The target is cell division protein ZapB from Bacteroidota.

Target sequence: MANEQRLISGIEYKVRKLIELNDELRKENDELHNKVDALNSNVTALTKELEVKRNELFKNSLAQTIESELGVEEGKERLDNLIEEIDRCIEVMSD

Starting binder sequence: STREEKLRAKLRMLRLDINFLRWLLSAIKAEHGGGGSPDNIRTIEQMIRSLQRDKAATEAELARAIAEAAQ

The predicted pose of the binder on its target:
Amino acid sequence: MANEQRLISGIEYKVRKLIELNDELRKENDELHNKVDALNSNVTALTKELEVKRNELFKNSLAQTIESELGVEEGKERLDNLIEEIDRCIEVMSD
Amino acid sequence: STREEKLRAKLRMLRLDINFLRWLLSAIKAEHGGGGSPDNIRTIEQMIRSLQRDKAATEAELARAIAEAAQ
């Protein structure tokens, strides 16, 4: 009688500890998933910002070169058209 | 958009950049009788080589993405 009750109580304690551990692991897993989602969003936003800034620097550097080597008219129009096409590509890459 | 669509957009961007820089080199050489600023020409040529490396890497990535989707 008393010996069997000690065994049952010991099993109940171990089962409760496993349930508690499972709950703790589930909570930690959820927190990690949320952190991964936030980091993925940050990476996406930073990647878009980087491509936008790269495009701005590319435009400015090439505009200066075009002006110095060719004059401003035809080269600038071609550069502006290029930048518009690049902007469309960035939107697809970032969506 | 899918990963494949994003890679194709990146490749389109790289091709546009390379084509523009090649046009620019040709235009500079035509305007200056084969000359132009040696520093500007060297810089543009280096940009083309860098973009060609990026394009090759992106093409390999796209091929892997296509192969994975086919599994």

Every statement about binding here rests on scoring the interfaces of predicted structures, so both structures and outcomes are computed, not measured.

## Variant 1: Leu16Arg/Asn40Ser

We begin with Leu16Arg/Asn40Ser, one substitution in each of the binder's two helices, and predicted binding is far weaker. In the starting design, our first parent sequence, Leu16 lies against the target's Glu85, while Asn40 touches target Thr65 and hydrogen-bonds to target Glu69. The variant cannot be placed on ZapB with confidence, so we have no new contacts to inspect. Arginine brings charge to a hydrophobic position and serine shortens a polar side chain; either could be responsible.

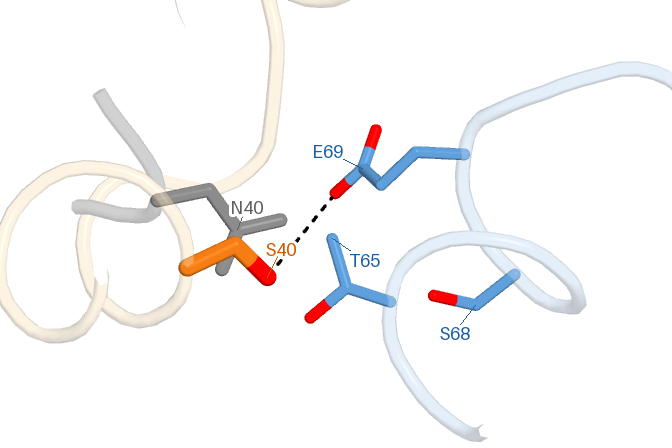
Asn40Ser beside target Thr65, Ser68 and Glu69, with the old side chain in gray, the new one in orange and target residues in blue. Dashes in these pictures mark polar contacts in a single prediction; the description keeps to bonds found in a majority of the models.

## Variant 2: Leu16Asp

Now take Leu16Asp on its own. Computed binding goes down sharply. Leucine's contact with target Glu85 gives way to a complex too uncertain to interpret. Aspartate probably both removes nonpolar surface and puts a negative charge next to an acidic residue. Since the arginine variant also fares poorly, this position may simply prefer an uncharged, hydrophobic side chain.

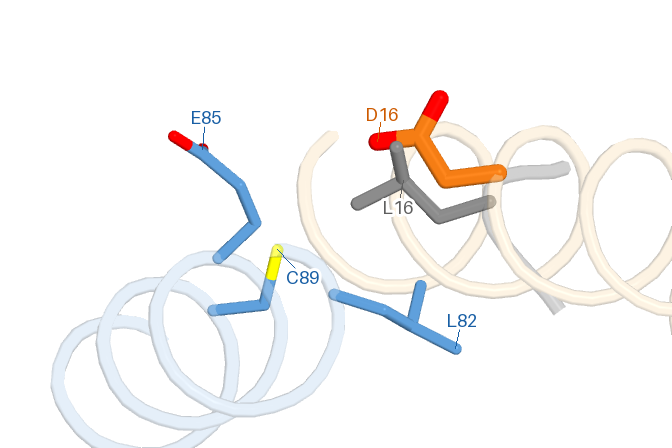
Leu16Asp, laid onto the parent's pose, near target Leu82, Glu85 and Cys89.

## Variant 3: Leu51His

With Leu51His, in the second helix, predicted binding is improved. The leucine has no consistent contact with ZapB, whereas the histidine just grazes the target's Phe58. An imidazole ring can interact favorably with an aromatic neighbor, although so light a touch is only a tentative explanation. We carry His51 forward in the parent sequence.

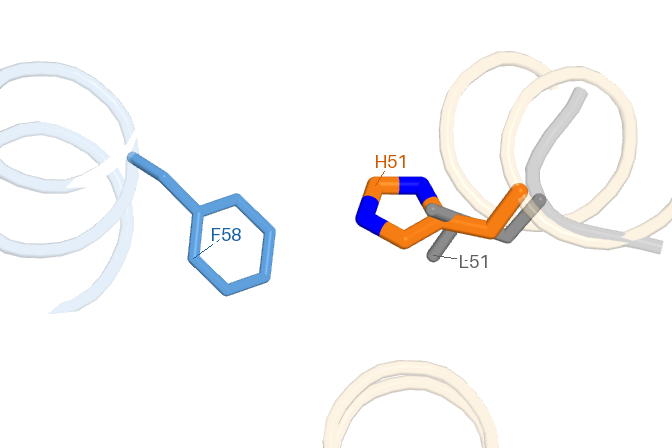
Leu51His and the target's Phe58.

## Variant 4: Glu31Phe

Next comes Glu31Phe, near the end of the first helix, and predicted binding is essentially unchanged. Both side chains rest against the target's Leu70. You might expect an aromatic ring to suit a leucine better than glutamate does, but it finds no additional partner, and the parent sequence keeps Glu31.

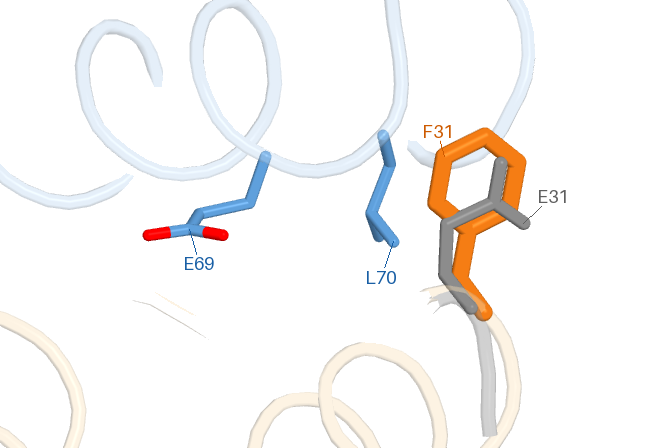
Glu31Phe beside target Glu69 and Leu70.

## Variant 5: Leu21Phe

Leu21Phe, in the middle of the first helix, is inferior by the score. The phenylalanine meets the same target residues as the leucine, Phe58 and Leu62. Far away, binder Ser1 trades a hydrogen bond to target Asp95 for simple packing. The local contacts do not explain the decline, though the larger, flatter ring may fit less comfortably. Leu21 stays.

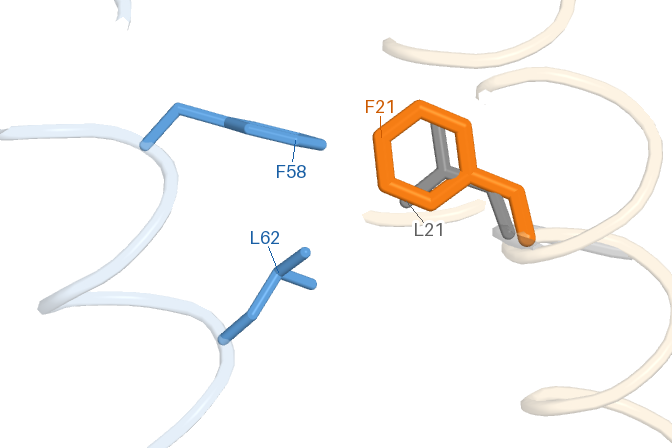
Leu21Phe with target Phe58 and Leu62.

## Variant 6: Glu45Arg

What about reversing a charge on the second helix, with Glu45Arg? Computed binding stays about level. Neither residue makes a lasting contact with the target, which is presumably why the sign of the charge matters so little here. We leave the parent sequence as it is.

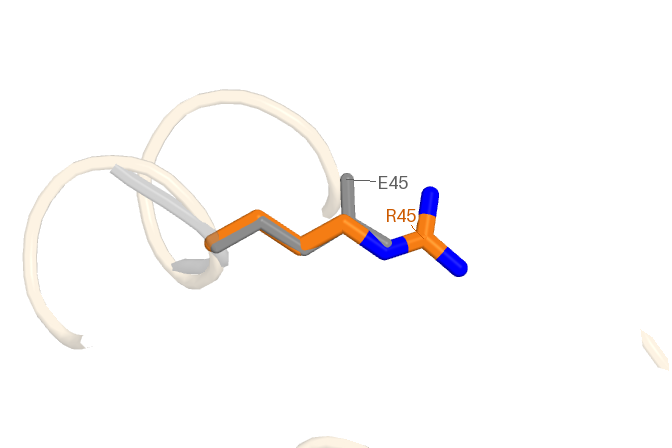
Glu45Arg, with no target residue near enough to be drawn.

## Variant 7: Asn40Asp/His51Tyr

Staying on the second helix, we come to Asn40Asp/His51Tyr, for which predicted binding is greatly reduced. In the parent, Asn40 sits against target Thr65 and Glu69 and hydrogen-bonds to the latter, while His51 brushes target Phe58. The variant yields no reliable binding arrangement.

Aspartate has nearly the shape of asparagine, but it replaces a hydrogen-bond donor with a negative charge that would face the target's glutamate. That is a plausible cause, although we cannot separate it from the effect of the tyrosine. Neither substitution is kept.

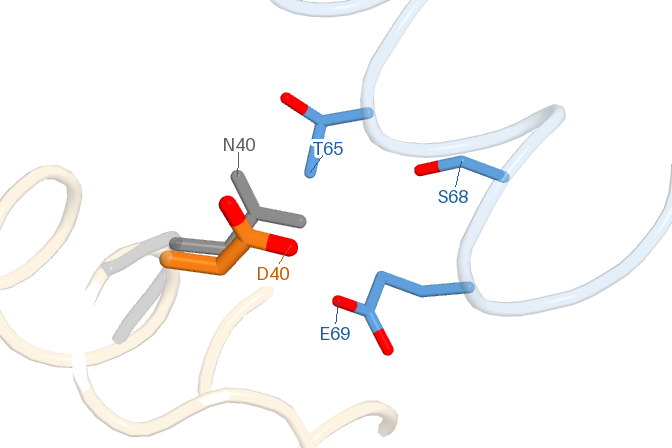
Asn40Asp, superimposed on the parent's pose, with target Thr65, Ser68 and Glu69.

## Variant 8: Leu24Gly

Back on the first helix, Leu24Gly is far inferior by the score. Leu24 only skims the target's Leu62, Thr65, Ile66 and Leu70, yet without it the binder's placement becomes uncertain. Glycine would leave this largely hydrophobic patch uncovered, and its flexibility may also loosen the helix.

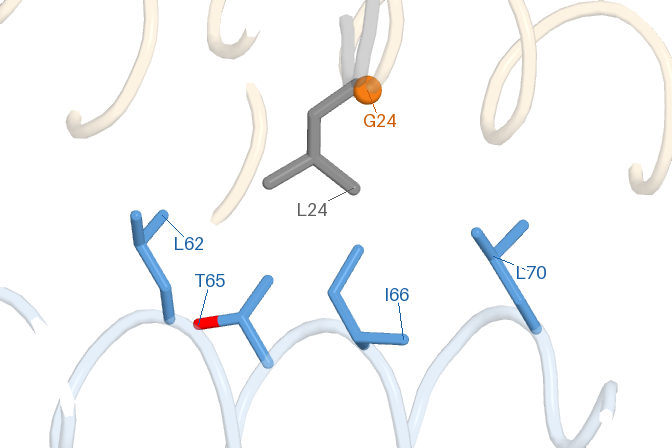
Leu24Gly among target Leu62, Thr65, Ile66 and Leu70.

## Variant 9: Leu24Pro

At the same position, Leu24Pro makes predicted binding much weaker. Again, the leucine's light contacts with the target patch from Leu62 to Leu70 give way to a model we cannot trust. Proline lacks the backbone amide hydrogen that a helix relies on, so it probably adds distortion to the loss of leucine's reach. The parent sequence retains Leu24.

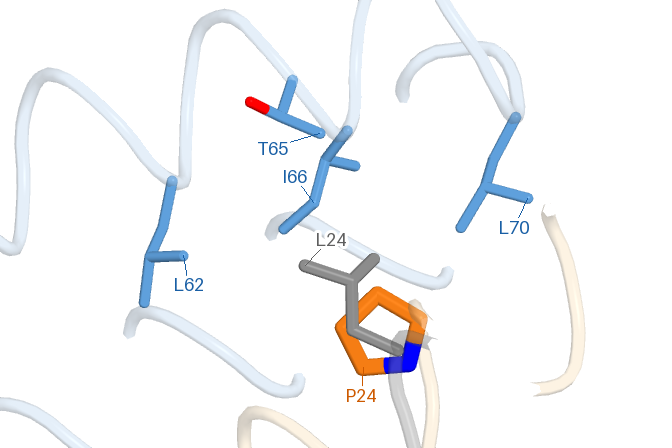
Leu24Pro, laid onto the parent's pose, with target Leu62, Thr65, Ile66 and Leu70.

## Variant 10: Met13Gln/Gly36Asp

Met13Gln/Gly36Asp alters the first helix and the connecting loop together, and computed binding goes down steeply. The parent's Met13 nestles against target Ile86, Cys89 and Met93, and its Gly36 lies just within reach of target Glu69. No dependable complex emerges for the variant.

Glutamine may suit those nonpolar neighbors less well. Alternatively, aspartate may strain a glycine-rich turn or repel the target's glutamate. We cannot tell which from this pair, and both are set aside.

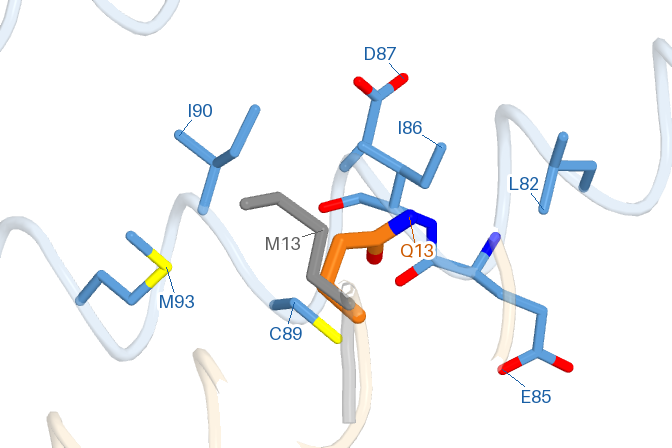
Met13Gln, overlaid on the parent's pose, with target Leu82, Glu85, Ile86, Asp87, Cys89, Ile90 and Met93.

## Variant 11: Glu31Lys/Met47Tyr

Now consider Glu31Lys/Met47Tyr, where predicted binding is stronger. On the first helix, Lys31 keeps the glutamate's contact with target Leu70 and adds a hydrogen bond to that residue's backbone. On the second, Tyr47 keeps the methionine's contact with target Phe58 and extends to target Ser61. Binder Asn40 also picks up a hydrogen bond to target Ser68.

Both changes make chemical sense: lysine can donate to a backbone carbonyl as glutamate cannot, and tyrosine offers a broad ring to an aromatic neighbor. Neither is tested alone, so the credit belongs to the pair, and both enter the parent sequence.

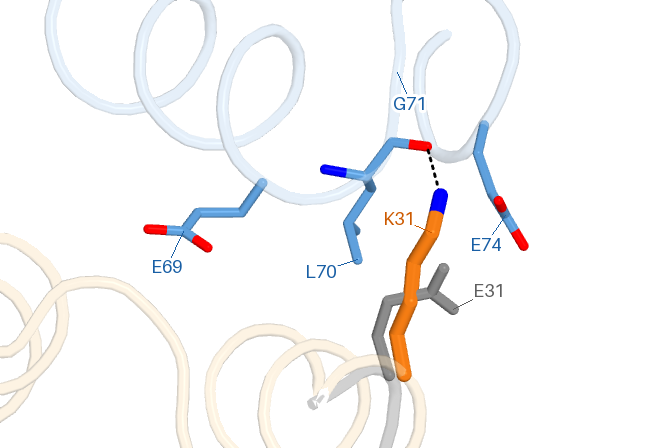
Glu31Lys near target Glu69, Leu70, Gly71 and Glu74.

## Variant 12: Ile28Tyr

Against this new parent, Ile28Tyr is inferior by the score, and by a wide margin. Ile28, late in the first helix, leans on the target's Glu69; with tyrosine there, the prediction settles on no convincing complex. A reasonable inference is that the site accommodates a compact branched side chain but has no room for a long, rigid ring. We keep the isoleucine.

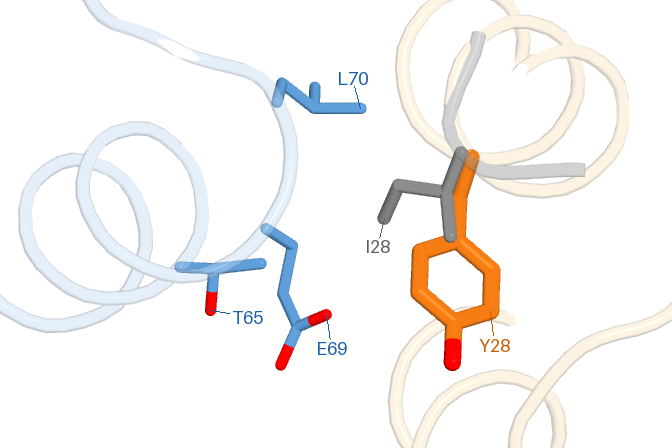
Ile28Tyr beside target Thr65, Glu69 and Leu70.

## Variant 13: Glu5Phe/Lys6Gln

Move to the beginning of the first helix for Glu5Phe/Lys6Gln. Predicted binding is reduced. Where Glu5 hardly reaches target Val92, Phe5 packs against both that residue and target Met93. But Lys6 lies on target Met93 and hydrogen-bonds to the backbone of target Asp95, and Gln6 retains only a faint touch on the methionine.

The neighbors shift too. Binder Ala9 moves from target Val92 to Met93, and binder Ser1 loses its backbone-mediated hydrogen bonds with target Val92 and Asp95. The added hydrophobic contact apparently does not make up for the disturbed polar network at the target's C-terminal end, and the pair is dropped.

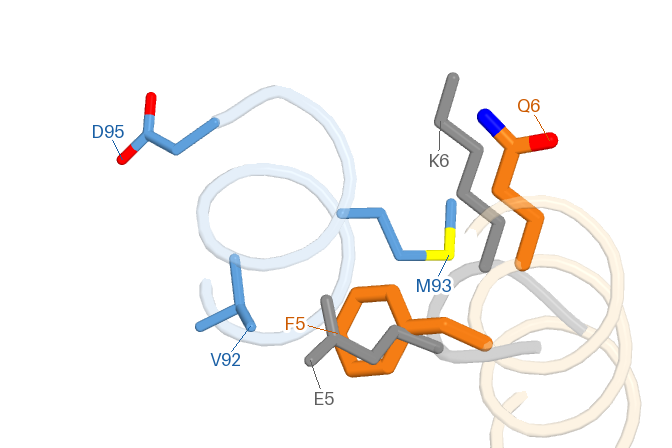
Glu5Phe/Lys6Gln with target Val92, Met93 and Asp95.

## Variant 14: Asn40Arg

With Asn40Arg, computed binding goes down. Like asparagine, the arginine contacts target Thr65 and Glu69 and hydrogen-bonds to target Ser68. However, despite the attractive charges, its hydrogen bond to target Glu69 is missing. So is the bond from the backbone of binder Ser37 to that glutamate, and binder Tyr47 loses touch with target Ser61. Arginine may be too long to preserve this close-range arrangement, and Asn40 remains.

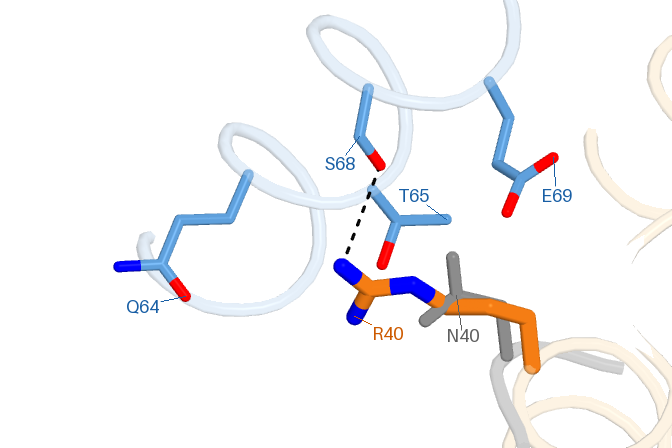
Asn40Arg among target Gln64, Thr65, Ser68 and Glu69.

## Variant 15: Trp23Asp

Trp23Asp, on the first helix, gives weaker predicted binding. Tryptophan lies against the target's Arg78, whereas aspartate scarcely reaches it and forms no salt bridge. Binder Leu16, Leu21 and Leu24 gain contacts with target Ile86, Leu62 and Leu70, respectively, but these do not compensate. A broad aromatic surface seems to serve this arginine better than a short opposite charge, so Trp23 stays.

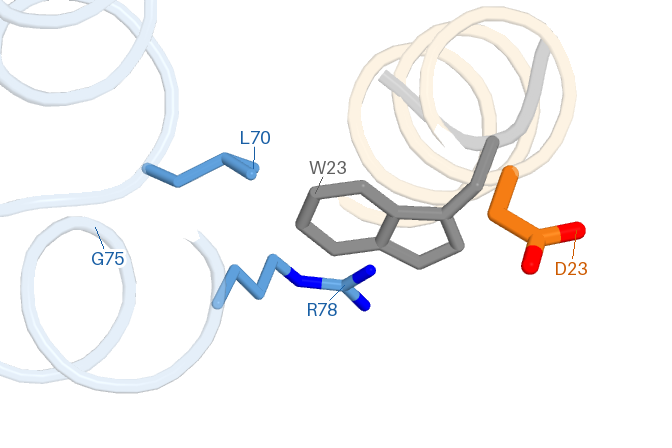
Trp23Asp near target Leu70, Gly75 and Arg78.

## Variant 16: Leu24Thr

We return to position 24 with Leu24Thr, and predicted binding is sharply reduced. This time there is a complex to inspect. Of the leucine's glancing contacts with target Leu62, Thr65, Ile66 and Leu70, threonine keeps only the one with Ile66. Meanwhile, binder Leu21 picks up target Leu62, and binder Trp23 reaches target Gly75.

Glycine, proline and threonine all have less hydrophobic reach than leucine, and all are poorer helix formers. Either property could explain why such a lightly touching residue matters so much. The leucine is retained.

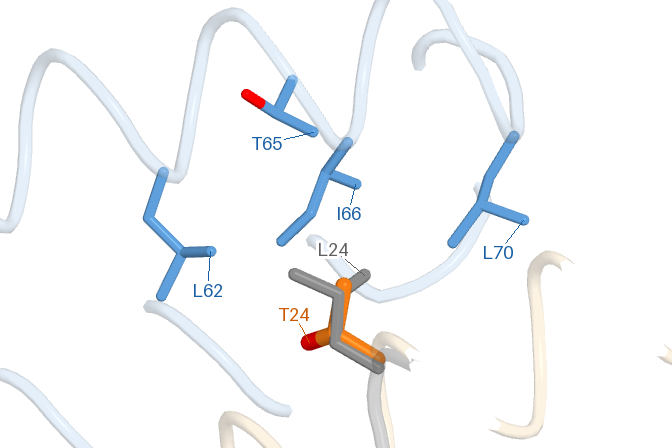
Leu24Thr with target Leu62, Thr65, Ile66 and Leu70.

## Variant 17: Met13Lys

Met13Lys, also on the first helix, is superior by the score. Lysine preserves the methionine's contacts with target Ile86 and Cys89, gives up target Met93, and reaches target Asn55 and Ile90. In addition, binder Leu16 now packs against target Ile86, and binder Leu24 against target Thr65.

Remember that much of a lysine is hydrocarbon. Its long stem can probably stand in for methionine while its charged tip finds more polar surroundings near the target's Asn55. The shorter glutamine we saw earlier may be unable to do both, though it came with another substitution. Lys13 joins the parent sequence.

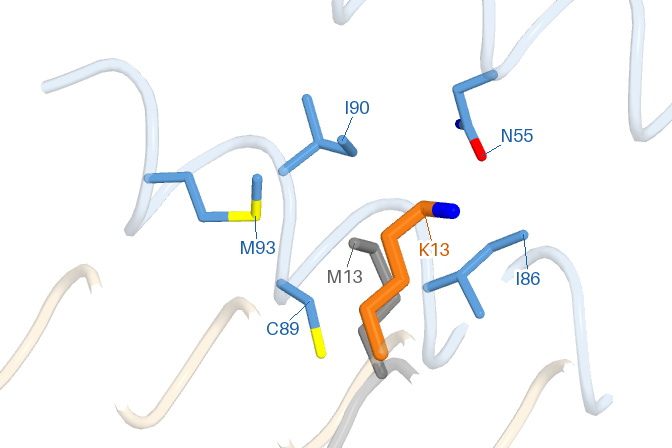
Met13Lys among target Asn55, Ile86, Cys89, Ile90 and Met93.

## Variant 18: Asn40His

Asn40His leaves predicted binding about the same. Histidine maintains the packing against target Thr65 and Glu69 and the hydrogen bond to that glutamate, while exchanging a bond to target Ser68 for one to target Gln64. Binder Leu24 loses its packing against target Thr65. Set beside the arginine variant, this suggests that the hydrogen bond to target Glu69 matters more than the one to Ser68. The parent sequence keeps Asn40.

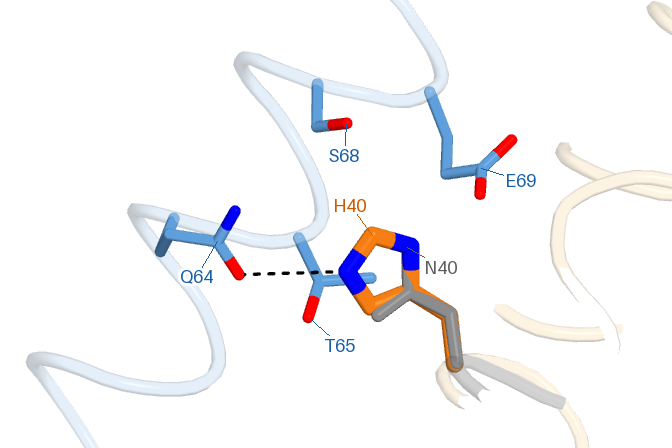
Asn40His beside target Gln64, Thr65, Ser68 and Glu69.

## The design and its target

The best design overall is variant 17, which carries Met13Lys/Glu31Lys/Met47Tyr/Leu51His relative to the start. Its predicted binding is far stronger than the starting design's, and its interface is modelled with confidence.

Final binder sequence: STREEKLRAKLRKLRLDINFLRWLLSAIKAKHGGGGSPDNIRTIEQYIRSHQRDKAATEAELARAIAEAAQ

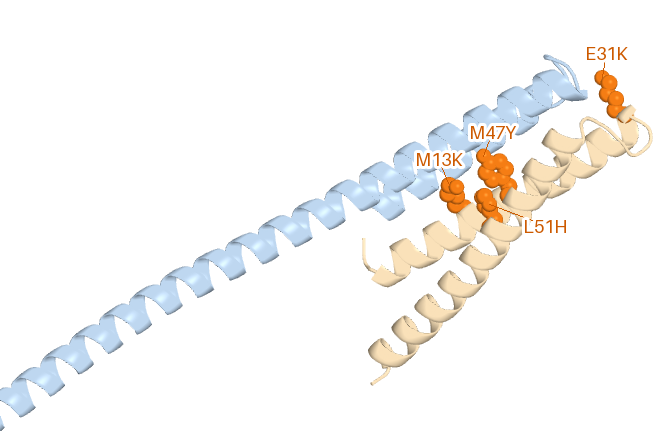
The whole final complex, with the target in pale blue, the binder in pale orange and the side chains that differ from the start as orange spheres.

So what does ZapB want from a binder? The predictions favor a long helix with a hydrophobic face. At its center, binder Phe20 lies among target Leu62, Ile66, Arg78, Leu79 and Leu82, although no variant tests it. Around it, they favor leucines at binder positions 16, 21 and 24, a compact isoleucine at 28, and a broad aromatic at 23 against target Arg78. At binder position 13, they prefer lysine's long stem and charged tip to methionine.

The target's Phe58 appears to welcome rings, with binder His51 and Tyr47 both against it, though the tyrosine is supported only together with Lys31, which bonds to the backbone of target Leu70. Polar contacts secure the two ends. Binder His32, the Ser37 backbone and a modestly sized donor at 40, asparagine or histidine, engage target Glu69, while binder Ser1 holds target Val92 and Asp95, with Lys6 alongside on target Met93.

The predictions argue against bulky aromatics at binder positions 21 and 28, short or helix-disrupting residues at 24, aspartate at 16 or 23, and arginine at 40. More tentatively, since the evidence comes from paired substitutions, they also favor keeping negative charge out of binder positions 36 and 40, next to the target's Glu69.